The target is a helix-turn-helix DNA binding domain protein.

Target sequence: MLSTGATISRTVENLLAIMVSEDRDRLAGSTVRRVYSEKLKALATHLGVSEAYLPRKIQAGTWDAKELDQLAEFFEMWPGDFVPGPGDAETETEKA

Starting binder sequence: SMSLEELLAEIKKEVGKEVEEIVKLEDPEEQKKRFKEILKRGMKLGLAPQVVLYIVDGIKELVSKEKKKELIKILKQAIAEAAAEEAAAQ

Predicted complex (target, then binder):
């Protein structure tokens, strides 16, 4: 069973793969590894952490609530999308 | 036995075929379900990022720019849900 932090890190890696595929044509002649590196740099800048620190953060799964908000902004998702749970199966409040 | 290169080529071919079917579906929830199934198979093989690359490549080839945006949103949700569901299963 993966921890919540490790689950978030898996999601981040897969979301970065979307961006790699989207940008690969723009970066013709670049390897997938180089495009991934560029997206990792952009994410590090967005989070306000060093480029060297971000891979360690992903490996360790050390995500806090502010960082989840920043991830959601970067990937154009909701913070709750990274940590689905029983509470995310919302009761039908307004729309029910 | 199959080399890694041959395995990836087979996976790419299979993912491409599934994406062709998914883009024809009208129900976003069914599209998400199908993406999740593909992603979970990739996760079990340790190849989820490669599978995601192949899914997005297929979407780019098969649909308009506007439909692409819609499908990418669904794929992002599928990625997050699949990760959580596989974490619970492991």

Every structure and outcome described here is a prediction, and none rests on a binding measurement.

The first candidate carries Q77K/A83Q, both in the binder's fourth helix. Q77 has no regular contact with the target, and A83 only grazes target T7 and T11. The pair is computed to be favorable, and the candidate becomes the best design so far. K77 comes just within reach of the target's acidic D81, while Q83 rests against target T7 and R10 and hydrogen-bonds to N14. Binder I79 loses its contact with T11. Glutamine probably spans a gap that alanine leaves open, and lysine may add some charge attraction, but their contributions cannot be separated.

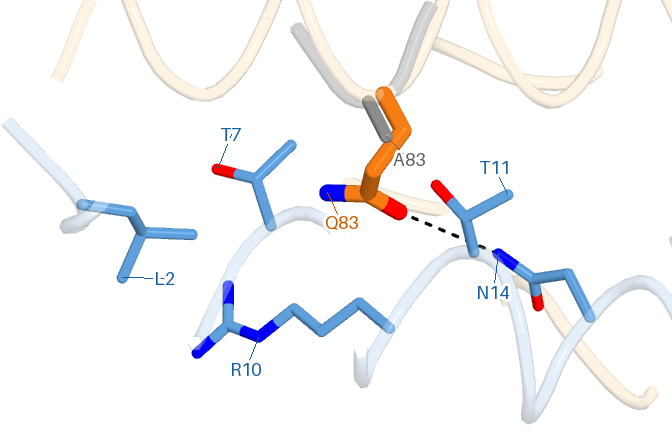
A83Q near target T7, R10, T11 and N14, with the old side chain in gray, the new one in orange and target residues in blue. Throughout, dashed lines are the polar contacts of just the one model drawn; the text goes by what most predictions agree on, which may be fewer bonds.

Next comes K13L/V52I. Binder K13, in the first helix, makes no lasting target contact, whereas V52, in the third, nestles against target N14, A17 and I18. This candidate ranks far worse and is dropped. No reliable bound arrangement emerges, so its contacts are unknown. Isoleucine's extra carbon may crowd a site that valine already fills, although leucine at 13 could also affect the binder's own fold.

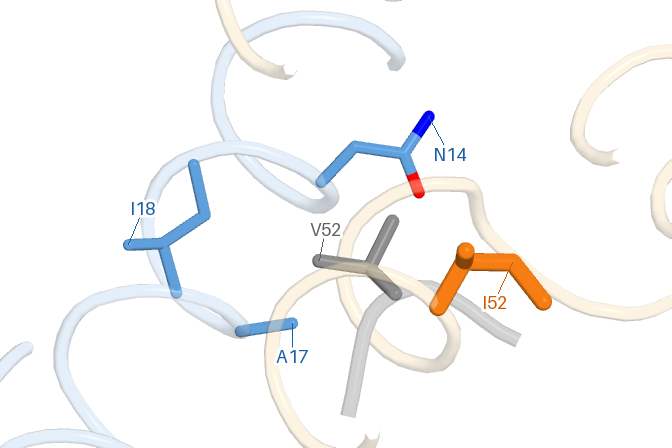
V52I overlaid on the earlier design's pose, with target N14, A17 and I18.

K60R/A87F alters the third and fourth helices. Binder K60 hydrogen-bonds to the backbone of target S21 and forms a salt bridge with D25, and A87 lies against target L2 and T7. Predicted binding is stronger, and both substitutions are carried forward. F87 spreads across target S3, T4, T7 and P84. R60 gives up the lysine's interactions and sits near the target's similarly charged R24, and binder Q83 loses its hydrogen bond to N14. Since those changes look unhelpful, the broad surface of the aromatic ring is a plausible source of the gain, though it is not tested alone.

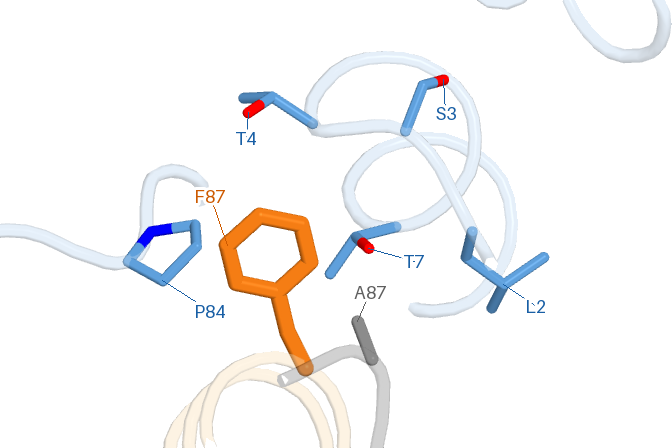
A87F with target L2, S3, T4, T7 and P84.

In K76E/A80L, both positions belong to the fourth helix. Binder K76 lies along target L15 and M77 and donates a hydrogen bond to the backbone of F75, while A80 touches target D81. The result is a predicted loss, so neither is kept. E76 retains the contacts with L15 and M77 but lacks the hydrogen bond, as expected of a carboxylate, which cannot donate to a backbone carbonyl. L80 reaches both M77 and D81, and binder F87 slips off S3. The missing bond may matter, as may the greasy leucine beside a charged aspartate.

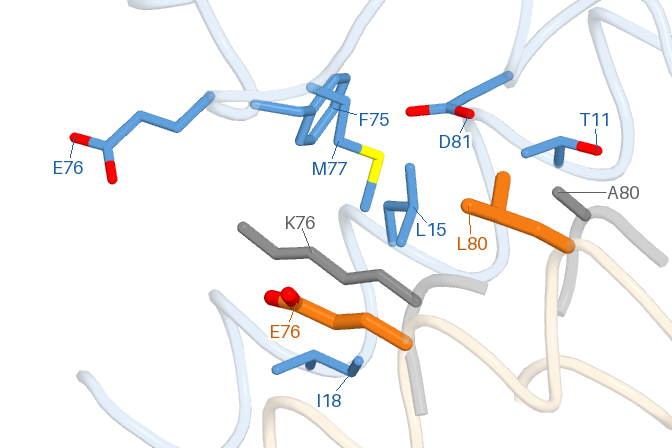
K76E/A80L among target L15, F75, M77 and D81.

L53M/K76I replaces binder L53, which covers target A17, V20 and S21 from the third helix, and K76, with its hold on target L15, M77 and the F75 backbone. The substitutions are computed to be highly unfavorable and are discarded. The model cannot place this binder with confidence. Isoleucine is short, branched and unable to make lysine's hydrogen bond, which could explain the result, but the methionine may contribute too.

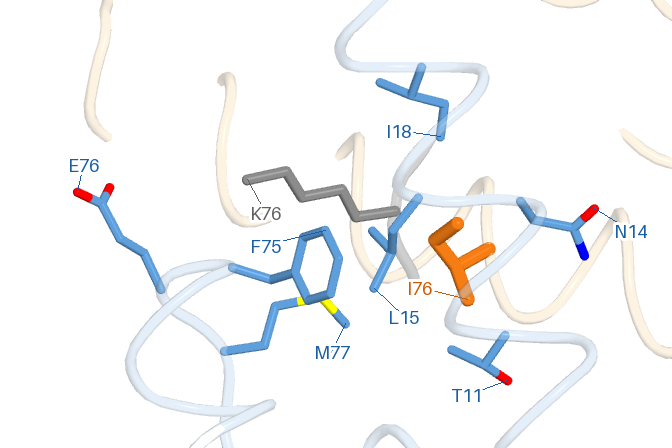
K76I with target L15, I18, F75 and M77.

The candidate E61A/F87L changes binder E61, a third-helix residue with no regular target partner, and F87, which covers target S3, T4, T7 and P84. Predicted binding is much weaker, and the best design so far stands. A61 likewise stays clear of the target, and L87 keeps T4, T7 and P84 but misses S3. A flat ring may cover this patch better than leucine does, yet so small a contact change does not fully explain so large a loss.

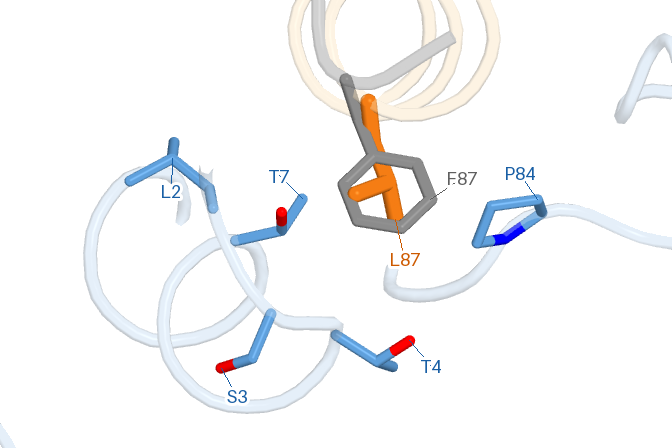
F87L beside target S3, T4, T7 and P84.

P49A/D57E lies within the third helix. Binder P49 brushes target N14 and A17, and D57 hydrogen-bonds to target S21. The candidate ranks worse and is set aside. The backbone of A49 now hydrogen-bonds to N14, but E57 only skims S21. Elsewhere, binder L53 reaches target V32, and R60 is no longer close to R24. Glutamate may be too long for the serine hydrogen bond, or removing proline may loosen this end of the helix.

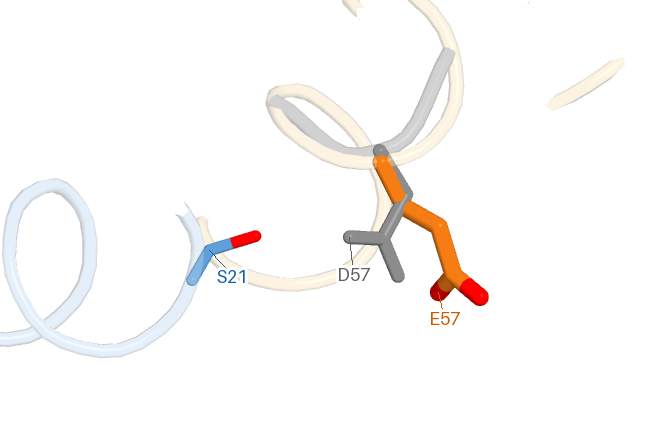
D57E next to target S21.

With A48H/V56N, two polar side chains enter the third helix. Binder A48 has only a glancing contact with target N14, while V56 sits against target I18 and S21. A large predicted loss follows, and the pair is not retained. H48 merely brushes R10 and N14. N56 touches and hydrogen-bonds to S21 but leaves I18. The new bond is probably a poor exchange for nonpolar contact with that isoleucine.

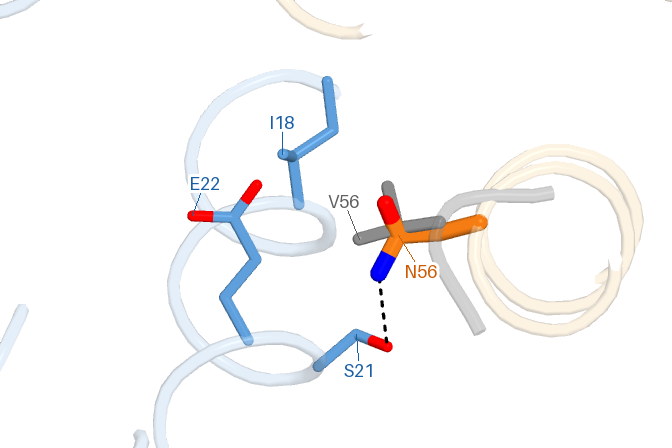
V56N with target I18, S21 and E22.

I79F/F87L exchanges two hydrophobic residues of the fourth helix. Binder I79 fits among target T11, N14, L15 and I18, and F87 lies over target S3, T4, T7 and P84. This combination ranks far worse and goes no further. It yields no dependable model of the complex. A rigid ring may be too bulky for the site at 79, but F87L has already appeared in a large loss and could account for much of this one.

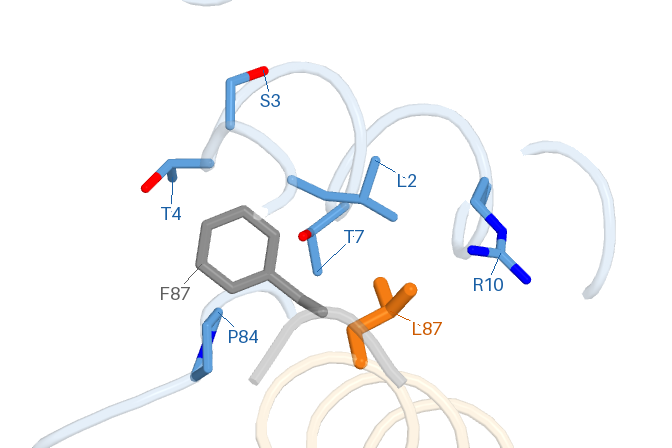
F87L with target S3, T4, T7, R10 and P84.

K32W/P49S involves binder K32, which makes no regular target contact from the second helix, and P49, at the fringe of target N14 and A17. Predicted binding is weaker, so the design stays as it was. W32 finds no target partner, while S49 hydrogen-bonds to N14 through both backbone and side chain. Both replacements of P49 thus add hydrogen bonding in candidates that lose ground. Proline's rigidity may be worth more than those bonds, though each replacement comes with a second substitution.

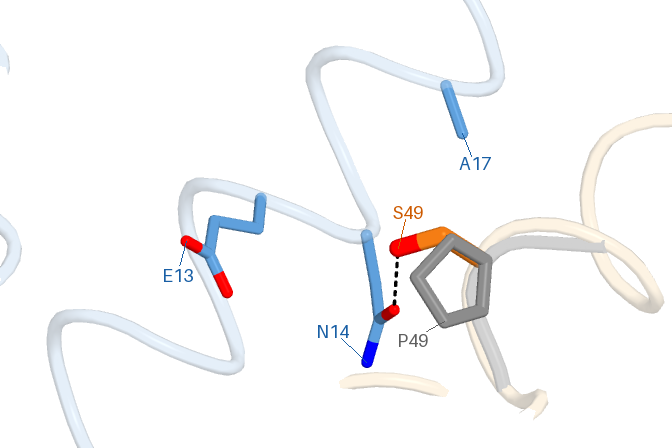
P49S near target E13, N14 and A17.

The next candidate is E29W/V56D. Binder E29, in the second helix, has no consistent contact with the target, and V56 rests on target I18 and S21. The pair is computed to be strongly unfavorable and is rejected. How it would sit on the target is uncertain. Aspartate would put a charge against nonpolar I18 and near the target's acidic E22, a likely penalty, while the tryptophan's effect is unknown.

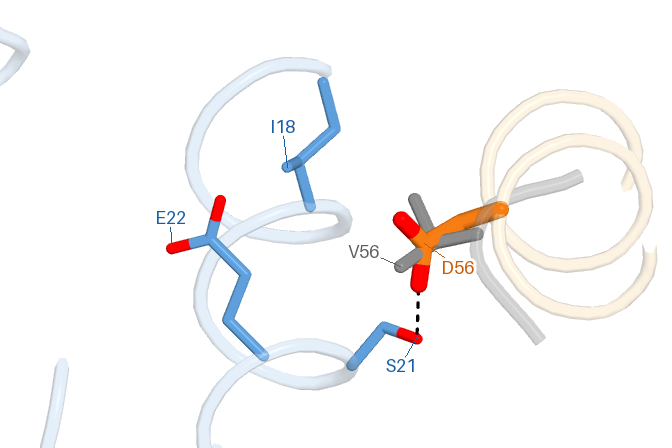
V56D with target I18, S21 and E22.

V56I/Q83I places isoleucine at binder V56, the neighbor of target I18 and S21, and at Q83, which leans on target T7 and R10. It brings a large predicted loss, and neither substitution is adopted. I56 keeps valine's partners, and I83 adds T11 to glutamine's. However, binder L53 loses A17 and V20, and D57 loses its hydrogen bond to S21. The larger branched side chains may push the third helix out of place, suggesting that position 56 needs the right size as well as nonpolar character.

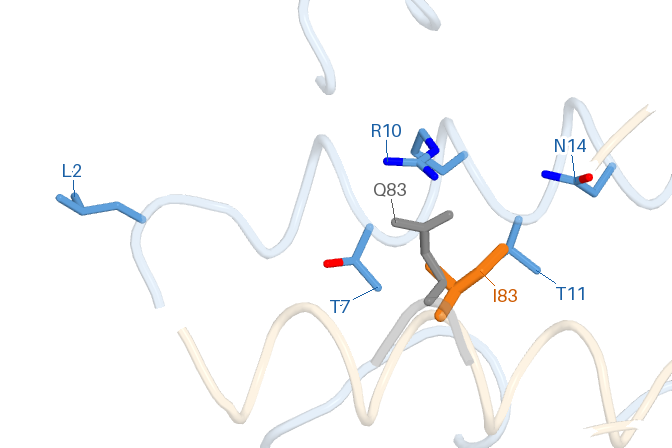
Q83I near target T7, R10, T11 and N14.

L53K/R60Y returns to the third helix, where binder L53 covers target A17, V20 and S21, and R60 sits near the positive charge of target R24. The candidate ranks better and becomes the best design so far. K53 only brushes S21, while Y60 lies against E22 and R24 and hydrogen-bonds to E22. Tyrosine plausibly helps by replacing charge repulsion with a ring and a hydroxyl that suit both neighbors. The individual effects are unresolved, but leucine's contacts at 53 appear dispensable in this setting.

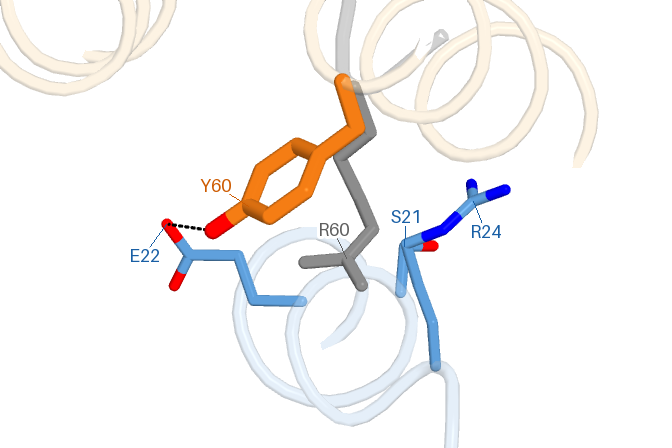
R60Y with target S21, E22 and R24.

In I72K/Q90I, binder I72 contacts target I18 from the fourth helix. Q90, at the binder's tail, touches target M1 and L2 and hydrogen-bonds to the L2 backbone. Predicted binding is far weaker, and the pair is left behind. K72 still touches I18 and adds a salt bridge with E22, but I90 loses the hydrogen bond and just grazes M1. The salt bridge seems not to repay the loss of the tail's grip, a poorer nonpolar fit at I18, or both.

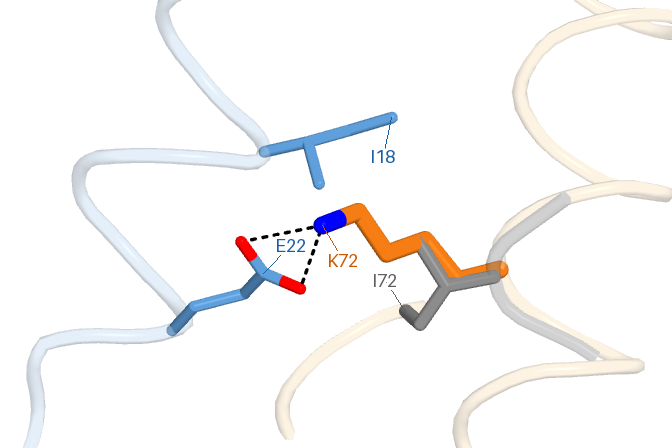
I72K beside target I18 and E22.

I79E/Q90R introduces two charges. Binder I79 now lies against target T11, N14 and I18, and Q90 holds target M1 and L2. The candidate ranks much worse and is not carried forward. E79 touches and hydrogen-bonds to N14 but abandons T11 and I18, while R90 approaches the target's positively charged R10. Binder V56 and I72 also lose I18, with I72 moving onto E22, and V52 loses N14. Disruption of the nonpolar cluster around I18 is a likely cause, perhaps compounded by repulsion at the tail.

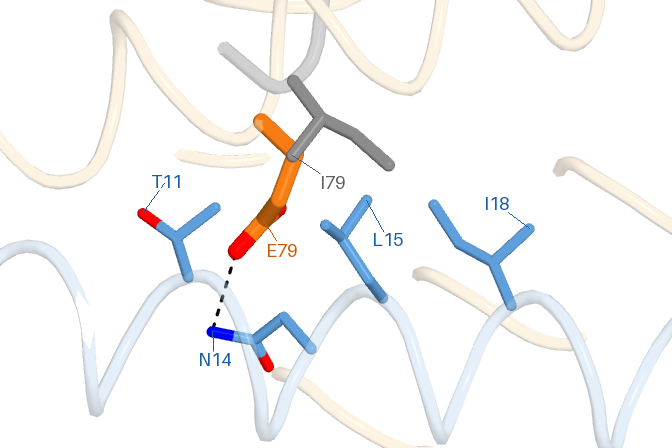
I79E among target T11, N14, L15 and I18.

K76L/I79N changes binder K76, which contacts target L15, M77 and the F75 backbone, and I79, which contacts target T11, N14 and I18. These substitutions are computed to be very unfavorable and are not kept. The prediction settles on no convincing complex. Leucine cannot supply lysine's hydrogen bond, and asparagine offers I18 little nonpolar surface, so either could be responsible.

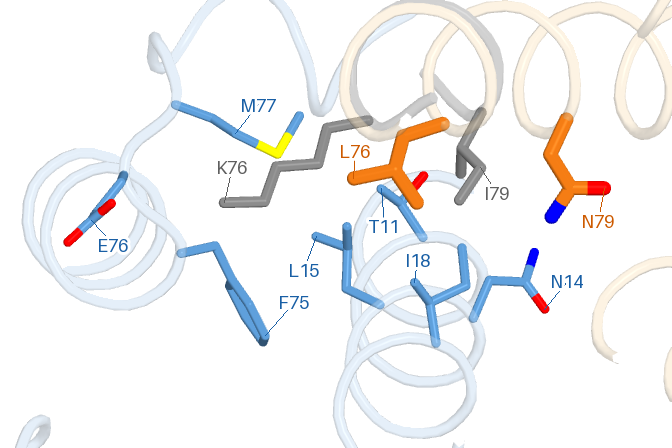
K76L/I79N with target T11, N14, L15, I18, F75 and M77.

The best design overall carries L53K/K60Y/Q77K/A83Q/A87F. It ranks far better than the starting binder, and its interface is predicted with confidence.

Final binder sequence: SMSLEELLAEIKKEVGKEVEEIVKLEDPEEQKKRFKEILKRGMKLGLAPQVVKYIVDGIYELVSKEKKKELIKILKKAIAEAQAEEFAAQ

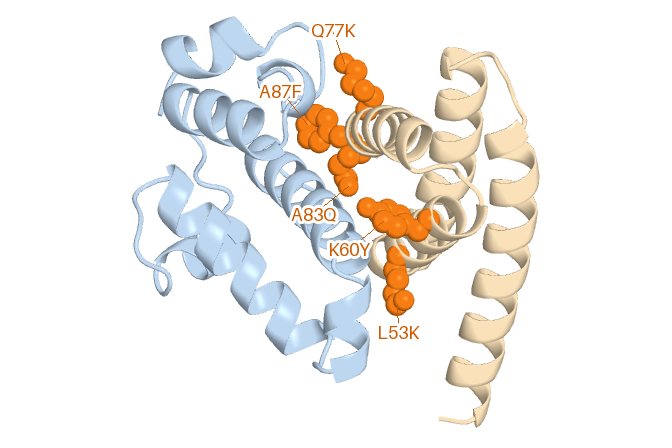
The final complex, with the target in pale blue, the binder in pale orange and the side chains that differ from the start as orange spheres.

Because the substitutions come in pairs, preferences at single positions remain inferences. The predictions favor a close-fitting nonpolar cluster around target I18, supplied by binder V52, V56, I72, L75 and I79. Candidates that put larger, polar or charged residues at 52, 56, 72 or 79 all show large predicted losses, even when they add a hydrogen bond or salt bridge.

Around this center, the predictions favor an aromatic ring at binder 87, over target L2, S3, T4, T7 and P84, and a tyrosine at 60, against target E22 and R24. Binder 76 appears to need a long hydrogen-bond donor such as lysine, which can lie along target L15 and M77 and reach the F75 backbone. Glutamines suit binder 83, beside target T7 and R10, and 90, at the target L2 backbone. In the final model, binder K77 and D57 form salt bridges with target D81 and R24, respectively, and small A80 and A84 sit against target D81 and P84. Position 53 accepts lysine, at least alongside Y60. The predictions argue against crowding the I18 cluster or bringing charge into it, shrinking F87 to leucine, replacing K76 or P49, and trading established packing for an extra polar bond.